Researcher: The target is an Enterococcus DUF2508 family protein, possibly just one domain of it: MLNKKNIMGIIQDHQDEIDQLEYELEQARQWCMTESVKSLSNRLSYLRDNQYRYKLQAKAWGLIEKV
The starting binder is a nanobody, numbered sequentially rather than by an antibody scheme: QVQLVESGGGLVQAGGSLRLSCAASGRTSGINSMGWFRQAPGKEREIVGAILFITRLIYYADSVRGRVTISRDYAQNTVYLQMNSLKPEDTAVYYCAADVLVRISGSSGYEAYEYWGQGTQVTVSS

Computed backbone of the complex, before any changes:
Amino acid sequence: MLNKKNIMGIIQDHQDEIDQLEYELEQARQWCMTESVKSLSNRLSYLRDNQYRYKLQAKAWGLIEKV
Amino acid sequence: QVQLVESGGGLVQAGGSLRLSCAASGRTSGINSMGWFRQAPGKEREIVGAILFITRLIYYADSVRGRVTISRDYAQNTVYLQMNSLKPEDTAVYYCAADVLVRISGSSGYEAYEYWGQGTQVTVSS
């Protein structure tokens, strides 16, 4: 259940996963793994969109000033 | 700090198989990838393959693709290199390497690997 107590943790969990996937995406690019790059890029886009929506809610609740 | 110990090298006939192991110990929680490299006498060290720990993607160099398999034992912090259909040109010292995400922003590729084992000799006779 999404609430003021857990939303910032969810945002941080998304950020941790985004950071890890960005690192691995760069490795896949350097190895010219074209299909994996495409797949990872799509997953990152999904994660970033989800995190953005959580950030919008956190801002509406007054927990952050910027998204 | 991380310690890497390779094992499983030796002498094998052409067409044969060999399984190398790399056991990681120490502060292993930060390892993001592990790779296998090799260096033949008079040649530069080259990547054989690597595994990325989060996505579990595995890269194989063209020279070995289809003949090697990399796998990981999560419980033992061990990465394996199974080599099949070995050729004399596979003769080299094989090194295990690990890359730790926490240390270096922006650095990437197999040349950025921070931790290395001492290597294990693989000799393929004709």

Where does it sit?

Modeller: On a mostly helical surface. CDR2 meets target Q20, E24, Q27, W31, M33, S36 and L40, framework I47 also touches W31, and CDR1 and CDR3 reach target Y23. Every structure and outcome here is a computed prediction, untested by experiment.

Researcher: The first design combines T55->S and G109->E. Binder T55 hydrogen-bonds to target E24 and touches L40, while G109 has no lasting contact. What happens?

Modeller: It is predicted to bind far better, and both replacements carry forward. S55 keeps the hydrogen bonds, binder N32 moves from target Y23 to E24, and binder I54 gains target L21. Dropping a methyl may let the loop settle, but E109, though it makes no steady contact, could also contribute.

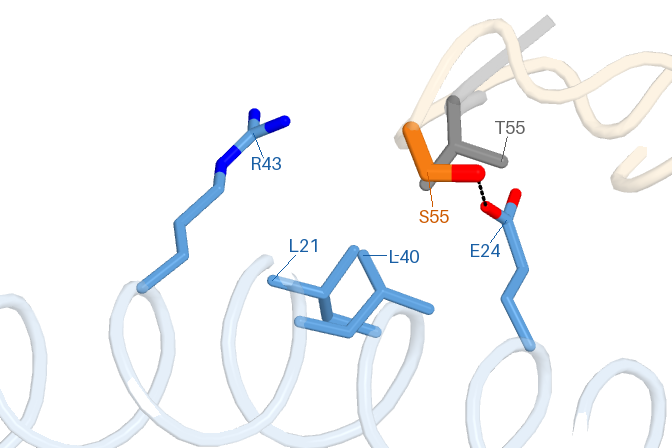
T55->S near target E24 and L40, with the old side chain gray, the new one orange and target residues blue. In every panel, a dashed line is a polar contact in that particular model; the discussion ignores those that don't recur across predictions.

Researcher: Next come S55->G, I58->L and Y59->K. S55 bonds to target E24, I58 grazes M33, and Y59 rests against W31 and M33.

Modeller: This scores far below the best design so far, with no reliable pose. Losing the hydroxyl or the aromatic ring could be responsible.

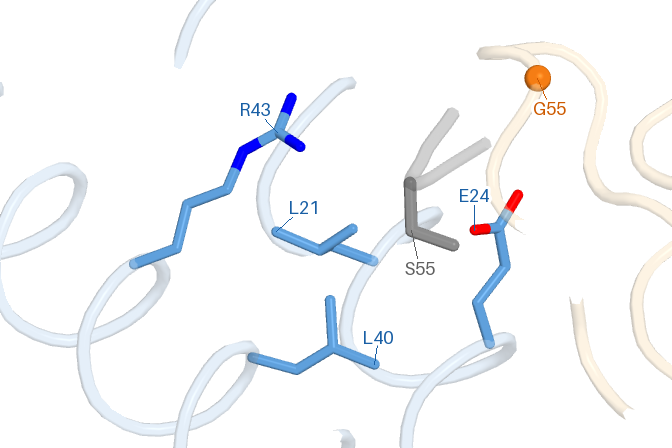
S55->G overlaid on the earlier pose, near target E24 and L40.

Researcher: What about L52->F? The leucine lies against target E24, Q27 and W31.

Modeller: Predicted binding is much weaker. The pose shifts, with F52 leaving Q27 and W31 for A28, M33 and S36. The ring is probably too bulky for the leucine's space.

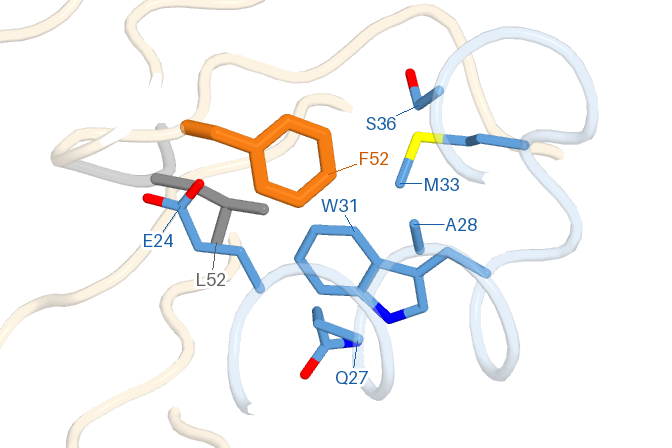
L52->F among target E24, Q27, W31 and M33.

Researcher: And D99->L, where the aspartate touches target Y23?

Modeller: It scores about the same and is not kept. Leucine also touches Y23, suggesting that this contact needs no charge.

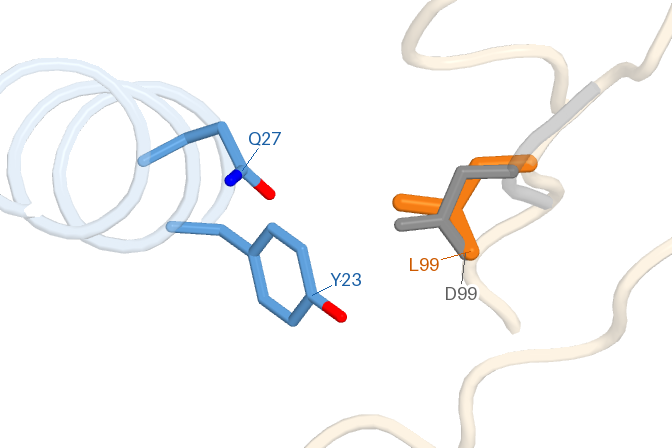
D99->L beside target Y23 and Q27.

Researcher: Binder R103 forms salt bridges with target D16 and D19. How does R103->P fare?

Modeller: It underperforms in silico. Proline makes no steady contact, and binder Y110 also loses its hold on D16 and D19. That acidic patch likely favors a long, positive side chain.

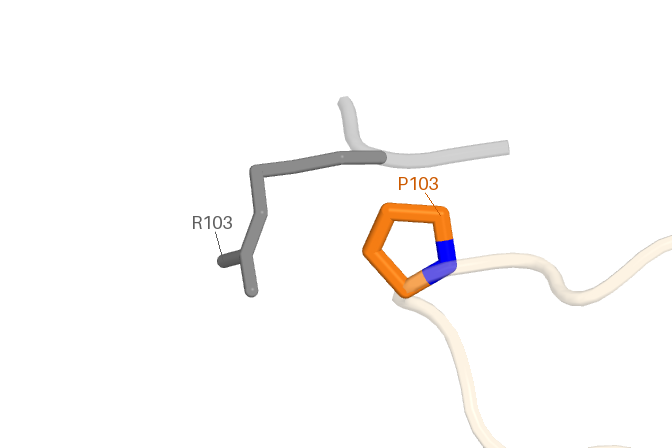
R103->P, with the earlier binder overlaid on the new pose.

Researcher: Take L52->Q with S55->H. L52 contacts target E24, Q27 and W31, and S55 bonds to E24.

Modeller: The pair is predicted to bind far worse, and its placement is uncertain. A polar group beside W31 or a ring crowding E24 could each be at fault.

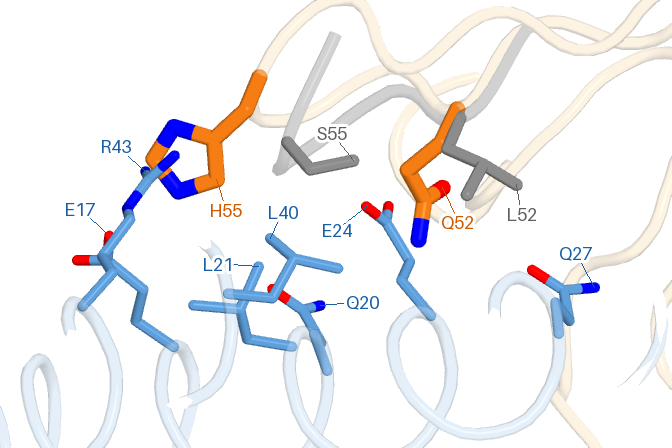
L52->Q and S55->H overlaid on the earlier pose, around target E24 and Q27.

Researcher: Now I54->V. The isoleucine touches target Q20, L21 and E24, and its backbone bonds to E24.

Modeller: This outperforms the best design so far in silico and takes its place. Valine keeps all those contacts, so they don't explain the gain. The shorter branched side chain may simply fit more comfortably.

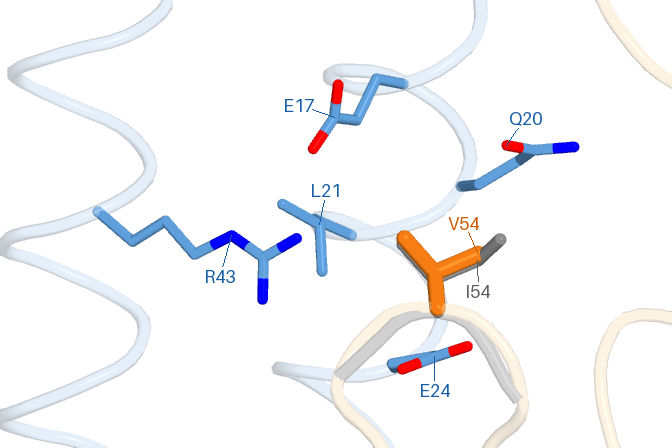
I54->V beside target Q20, L21 and E24.

Researcher: In this design D99 both touches and hydrogen-bonds to target Y23. What does D99->R do?

Modeller: Predicted binding is essentially unchanged, so aspartate stays. Arginine bonds to target Q27 instead, and binder Y110 gains a backbone bond to Y23, perhaps compensating.

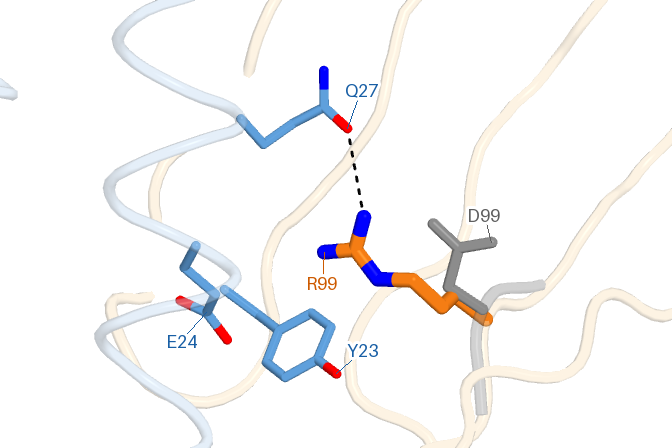
D99->R near target Y23 and Q27.

Researcher: Consider N32->Q, S55->T and L57->A. N32 and S55 bond to target E24, and L57 lies against S36 and L40.

Modeller: The design scores far lower and has no dependable pose. It may disturb the bonding around E24 while stripping cover from L40. The return to threonine can't be blamed separately.

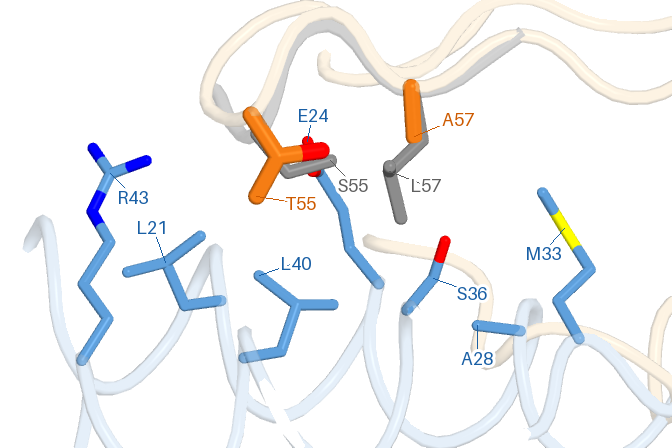
S55->T and L57->A overlaid on the earlier pose, near target E24, S36 and L40.

Researcher: What of V54->A, given valine's contacts with target Q20, L21 and E24?

Modeller: It is predicted to bind worse. Alanine keeps the backbone bond but no longer packs against E24, and binder N32 loses its bond there. Alanine seems too small, with valine the best fit of the three.

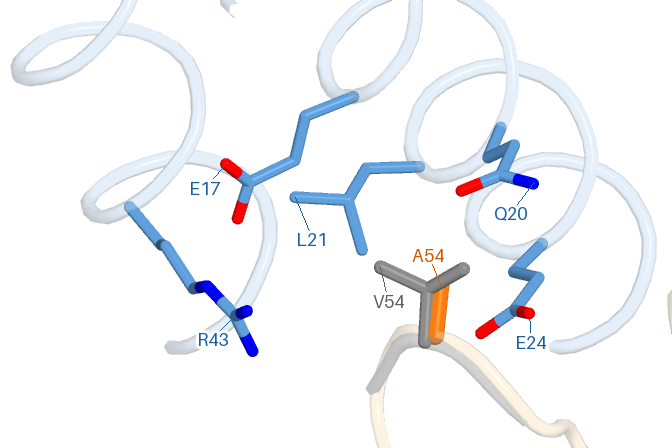
V54->A beside target Q20, L21 and E24.

Researcher: Then L52->I, F53->I and Y110->I. L52 touches target E24, Q27 and W31, F53's backbone bonds to E24, and Y110 bonds to D16 and touches D19.

Modeller: Together they underperform badly in silico, without a trustworthy pose. Branching close to the backbone at 52 and 53 might distort CDR2, though no replacement is isolated.

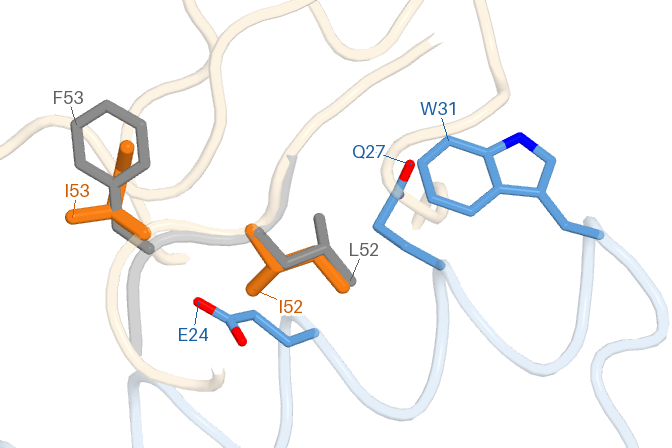
L52->I and F53->I overlaid on the earlier pose, near target E24, Q27 and W31.

Researcher: Suppose L52->I comes with Y59->S and Y110->N. L52 and Y59 both contact target W31, and Y110 reaches D16 and D19.

Modeller: Predicted binding is far weaker, and the pose is unresolved. Altering two of W31's partners at once plausibly undermines the hydrophobic packing.

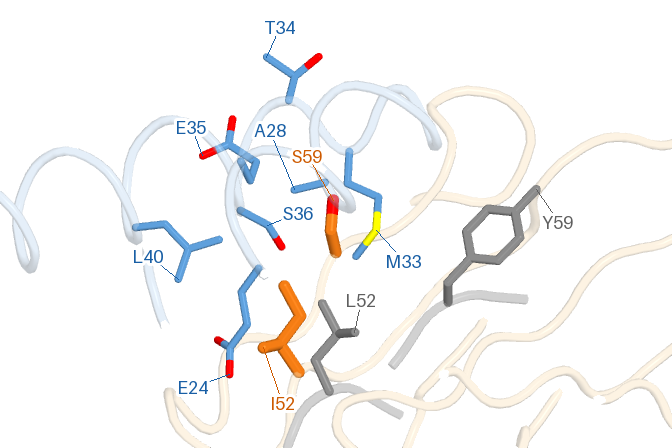
L52->I and Y59->S, with target E24, M33 and S36.

Researcher: And L52->R with R103->Q? The leucine sits against target E24, Q27 and W31, and the arginine pairs with D16 and D19.

Modeller: That scores far below the best design so far, with no convincing placement. It puts a charge where leucine packed and removes one facing the acidic patch, and either could hurt.

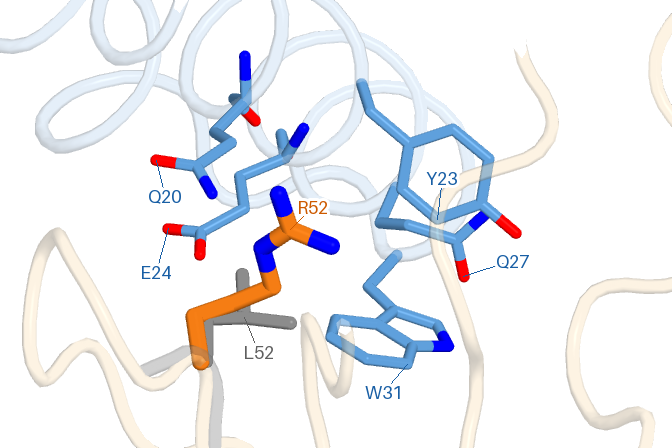
L52->R overlaid on the earlier pose, near target E24, Q27 and W31.

Researcher: F53 bonds to target E24 through its backbone. How does F53->Y do?

Modeller: It is predicted to bind worse. The backbone bond survives, but binder N32 loses packing on E24, and binder A112 on target Y23. The added hydroxyl may act indirectly, by nudging neighboring loops.

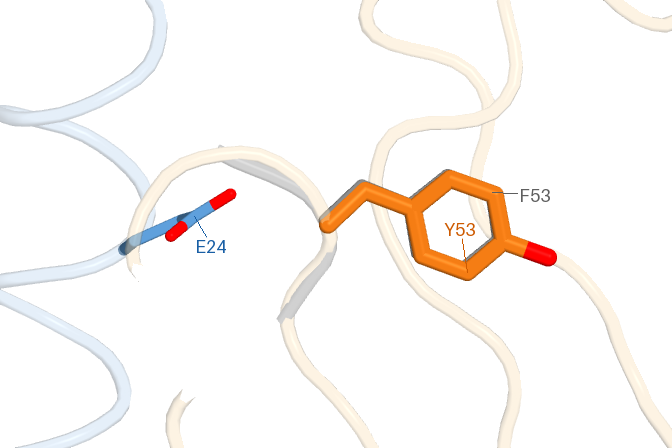
F53->Y near target E24.

Researcher: Next are L57->T, Y59->F and Y110->D. L57 touches target S36 and L40, Y59 touches W31 and M33, and Y110 meets D16 and D19.

Modeller: This greatly underperforms in silico, and no clear pose emerges. Aspartate could be repelled by the acidic patch, and threonine offers L40 less hydrophobic surface, but the causes can't be separated.

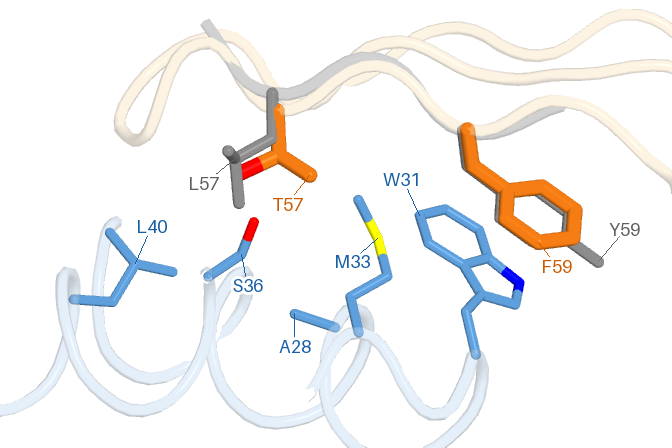
L57->T and Y59->F overlaid on the earlier pose, near target W31, M33 and L40.

Researcher: What about Y59->R alone, replacing the ring against target W31 and M33?

Modeller: Predicted binding is weaker. Arginine keeps W31 but loses M33, so a broad ring probably covers this hydrophobic pair better.

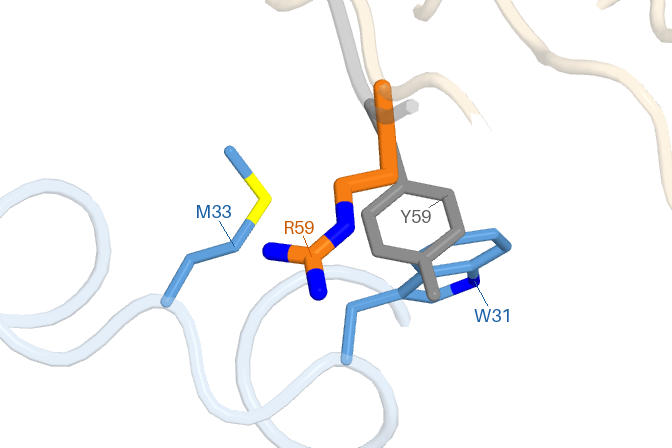
Y59->R beside target W31 and M33.

Researcher: Now L57->I, I58->V and Y110->I. L57 contacts target S36 and L40, I58 brushes M33, and Y110 bonds to D16 and touches D19.

Modeller: This scores above the best design so far, and all three carry forward. I57 adds M33 to its contacts, V58 still only brushes it, and I110 keeps D19 without the D16 bond. Binder S55 no longer touches L40. Wider packing at 57 may help, though the credit can't be assigned.

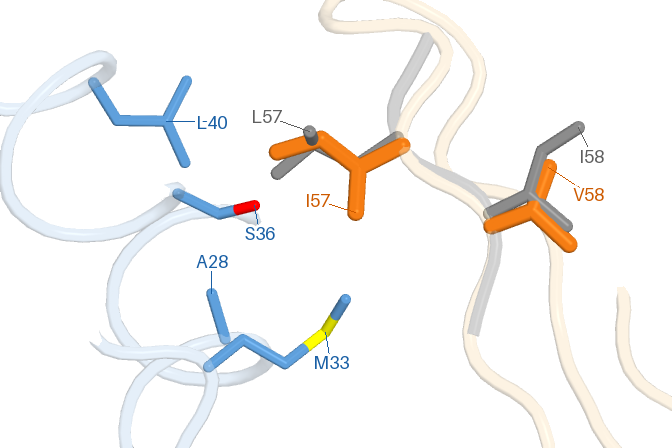
L57->I and I58->V near target M33, S36 and L40.

Researcher: D99 still bonds to and touches target Y23. What follows from D99->Q?

Modeller: It is predicted to bind much worse. Glutamine leaves Y23 and only grazes Q27, while binder R103 and I110 lose target D19. CDR3 may loosen, but the contacts don't explain why leucine and arginine were tolerated in earlier designs.

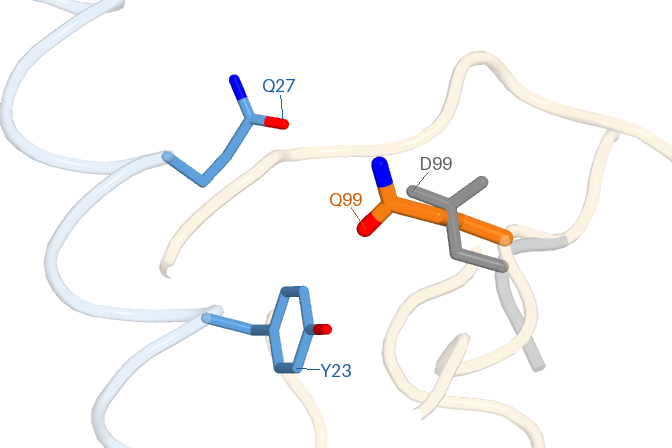
D99->Q near target Y23 and Q27.

Researcher: And F53->Y on this newer design, where F53's backbone still bonds to target E24?

Modeller: Again it scores lower. The bond remains and binder S108 and I110 gain contacts, but binder L101 and A112 lose target Y23, and R103 loses D19. An indirect effect on CDR3 would fit both results.

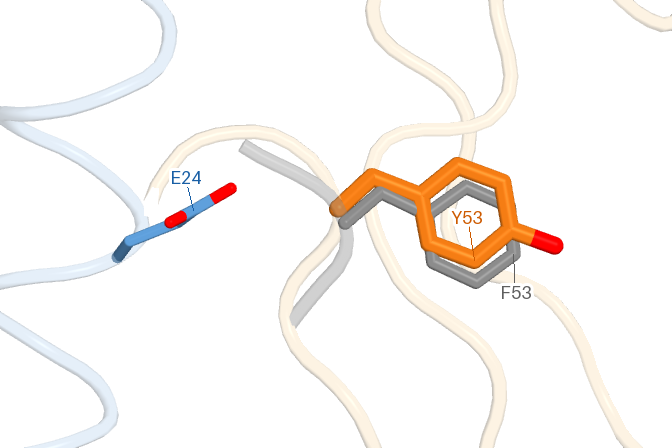
F53->Y in the newer design, near target E24.

Researcher: Which design is best overall?

Modeller: The one carrying I54->V, T55->S, L57->I, I58->V, G109->E and Y110->I. It is predicted to bind far better than the start, with a confidently modelled interface: QVQLVESGGGLVQAGGSLRLSCAASGRTSGINSMGWFRQAPGKEREIVGAILFVSRIVYYADSVRGRVTISRDYAQNTVYLQMNSLKPEDTAVYYCAADVLVRISGSSEIEAYEYWGQGTQVTVSS

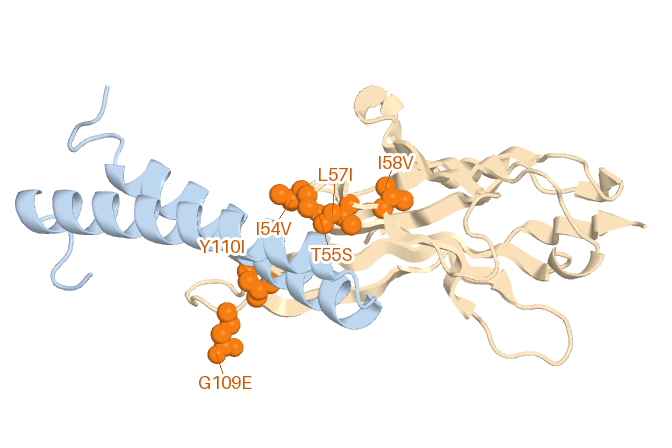
The final complex, with the target pale blue, the binder pale orange and the changed side chains as orange spheres.

Researcher: So what does this target want from a binder?

Modeller: The predictions favor a compact CDR2 around target E24, with backbone bonds from F53, V54 and S55 and a small hydroxyl side chain at 55. Target W31, M33 and L40 suit hydrophobic cover from binder I47, A50, L52, I57 and Y59. In CDR3, the predictions favor positive R103 facing target D16 and D19, with D99, L101 and A112 against target Y23.

They disfavor tyrosine at 53, alanine at 54, arginine at 59, glutamine at 99 and proline at 103. Leucine looks safest at 52, since every design replacing it scores far lower, although only phenylalanine appears there as a lone replacement.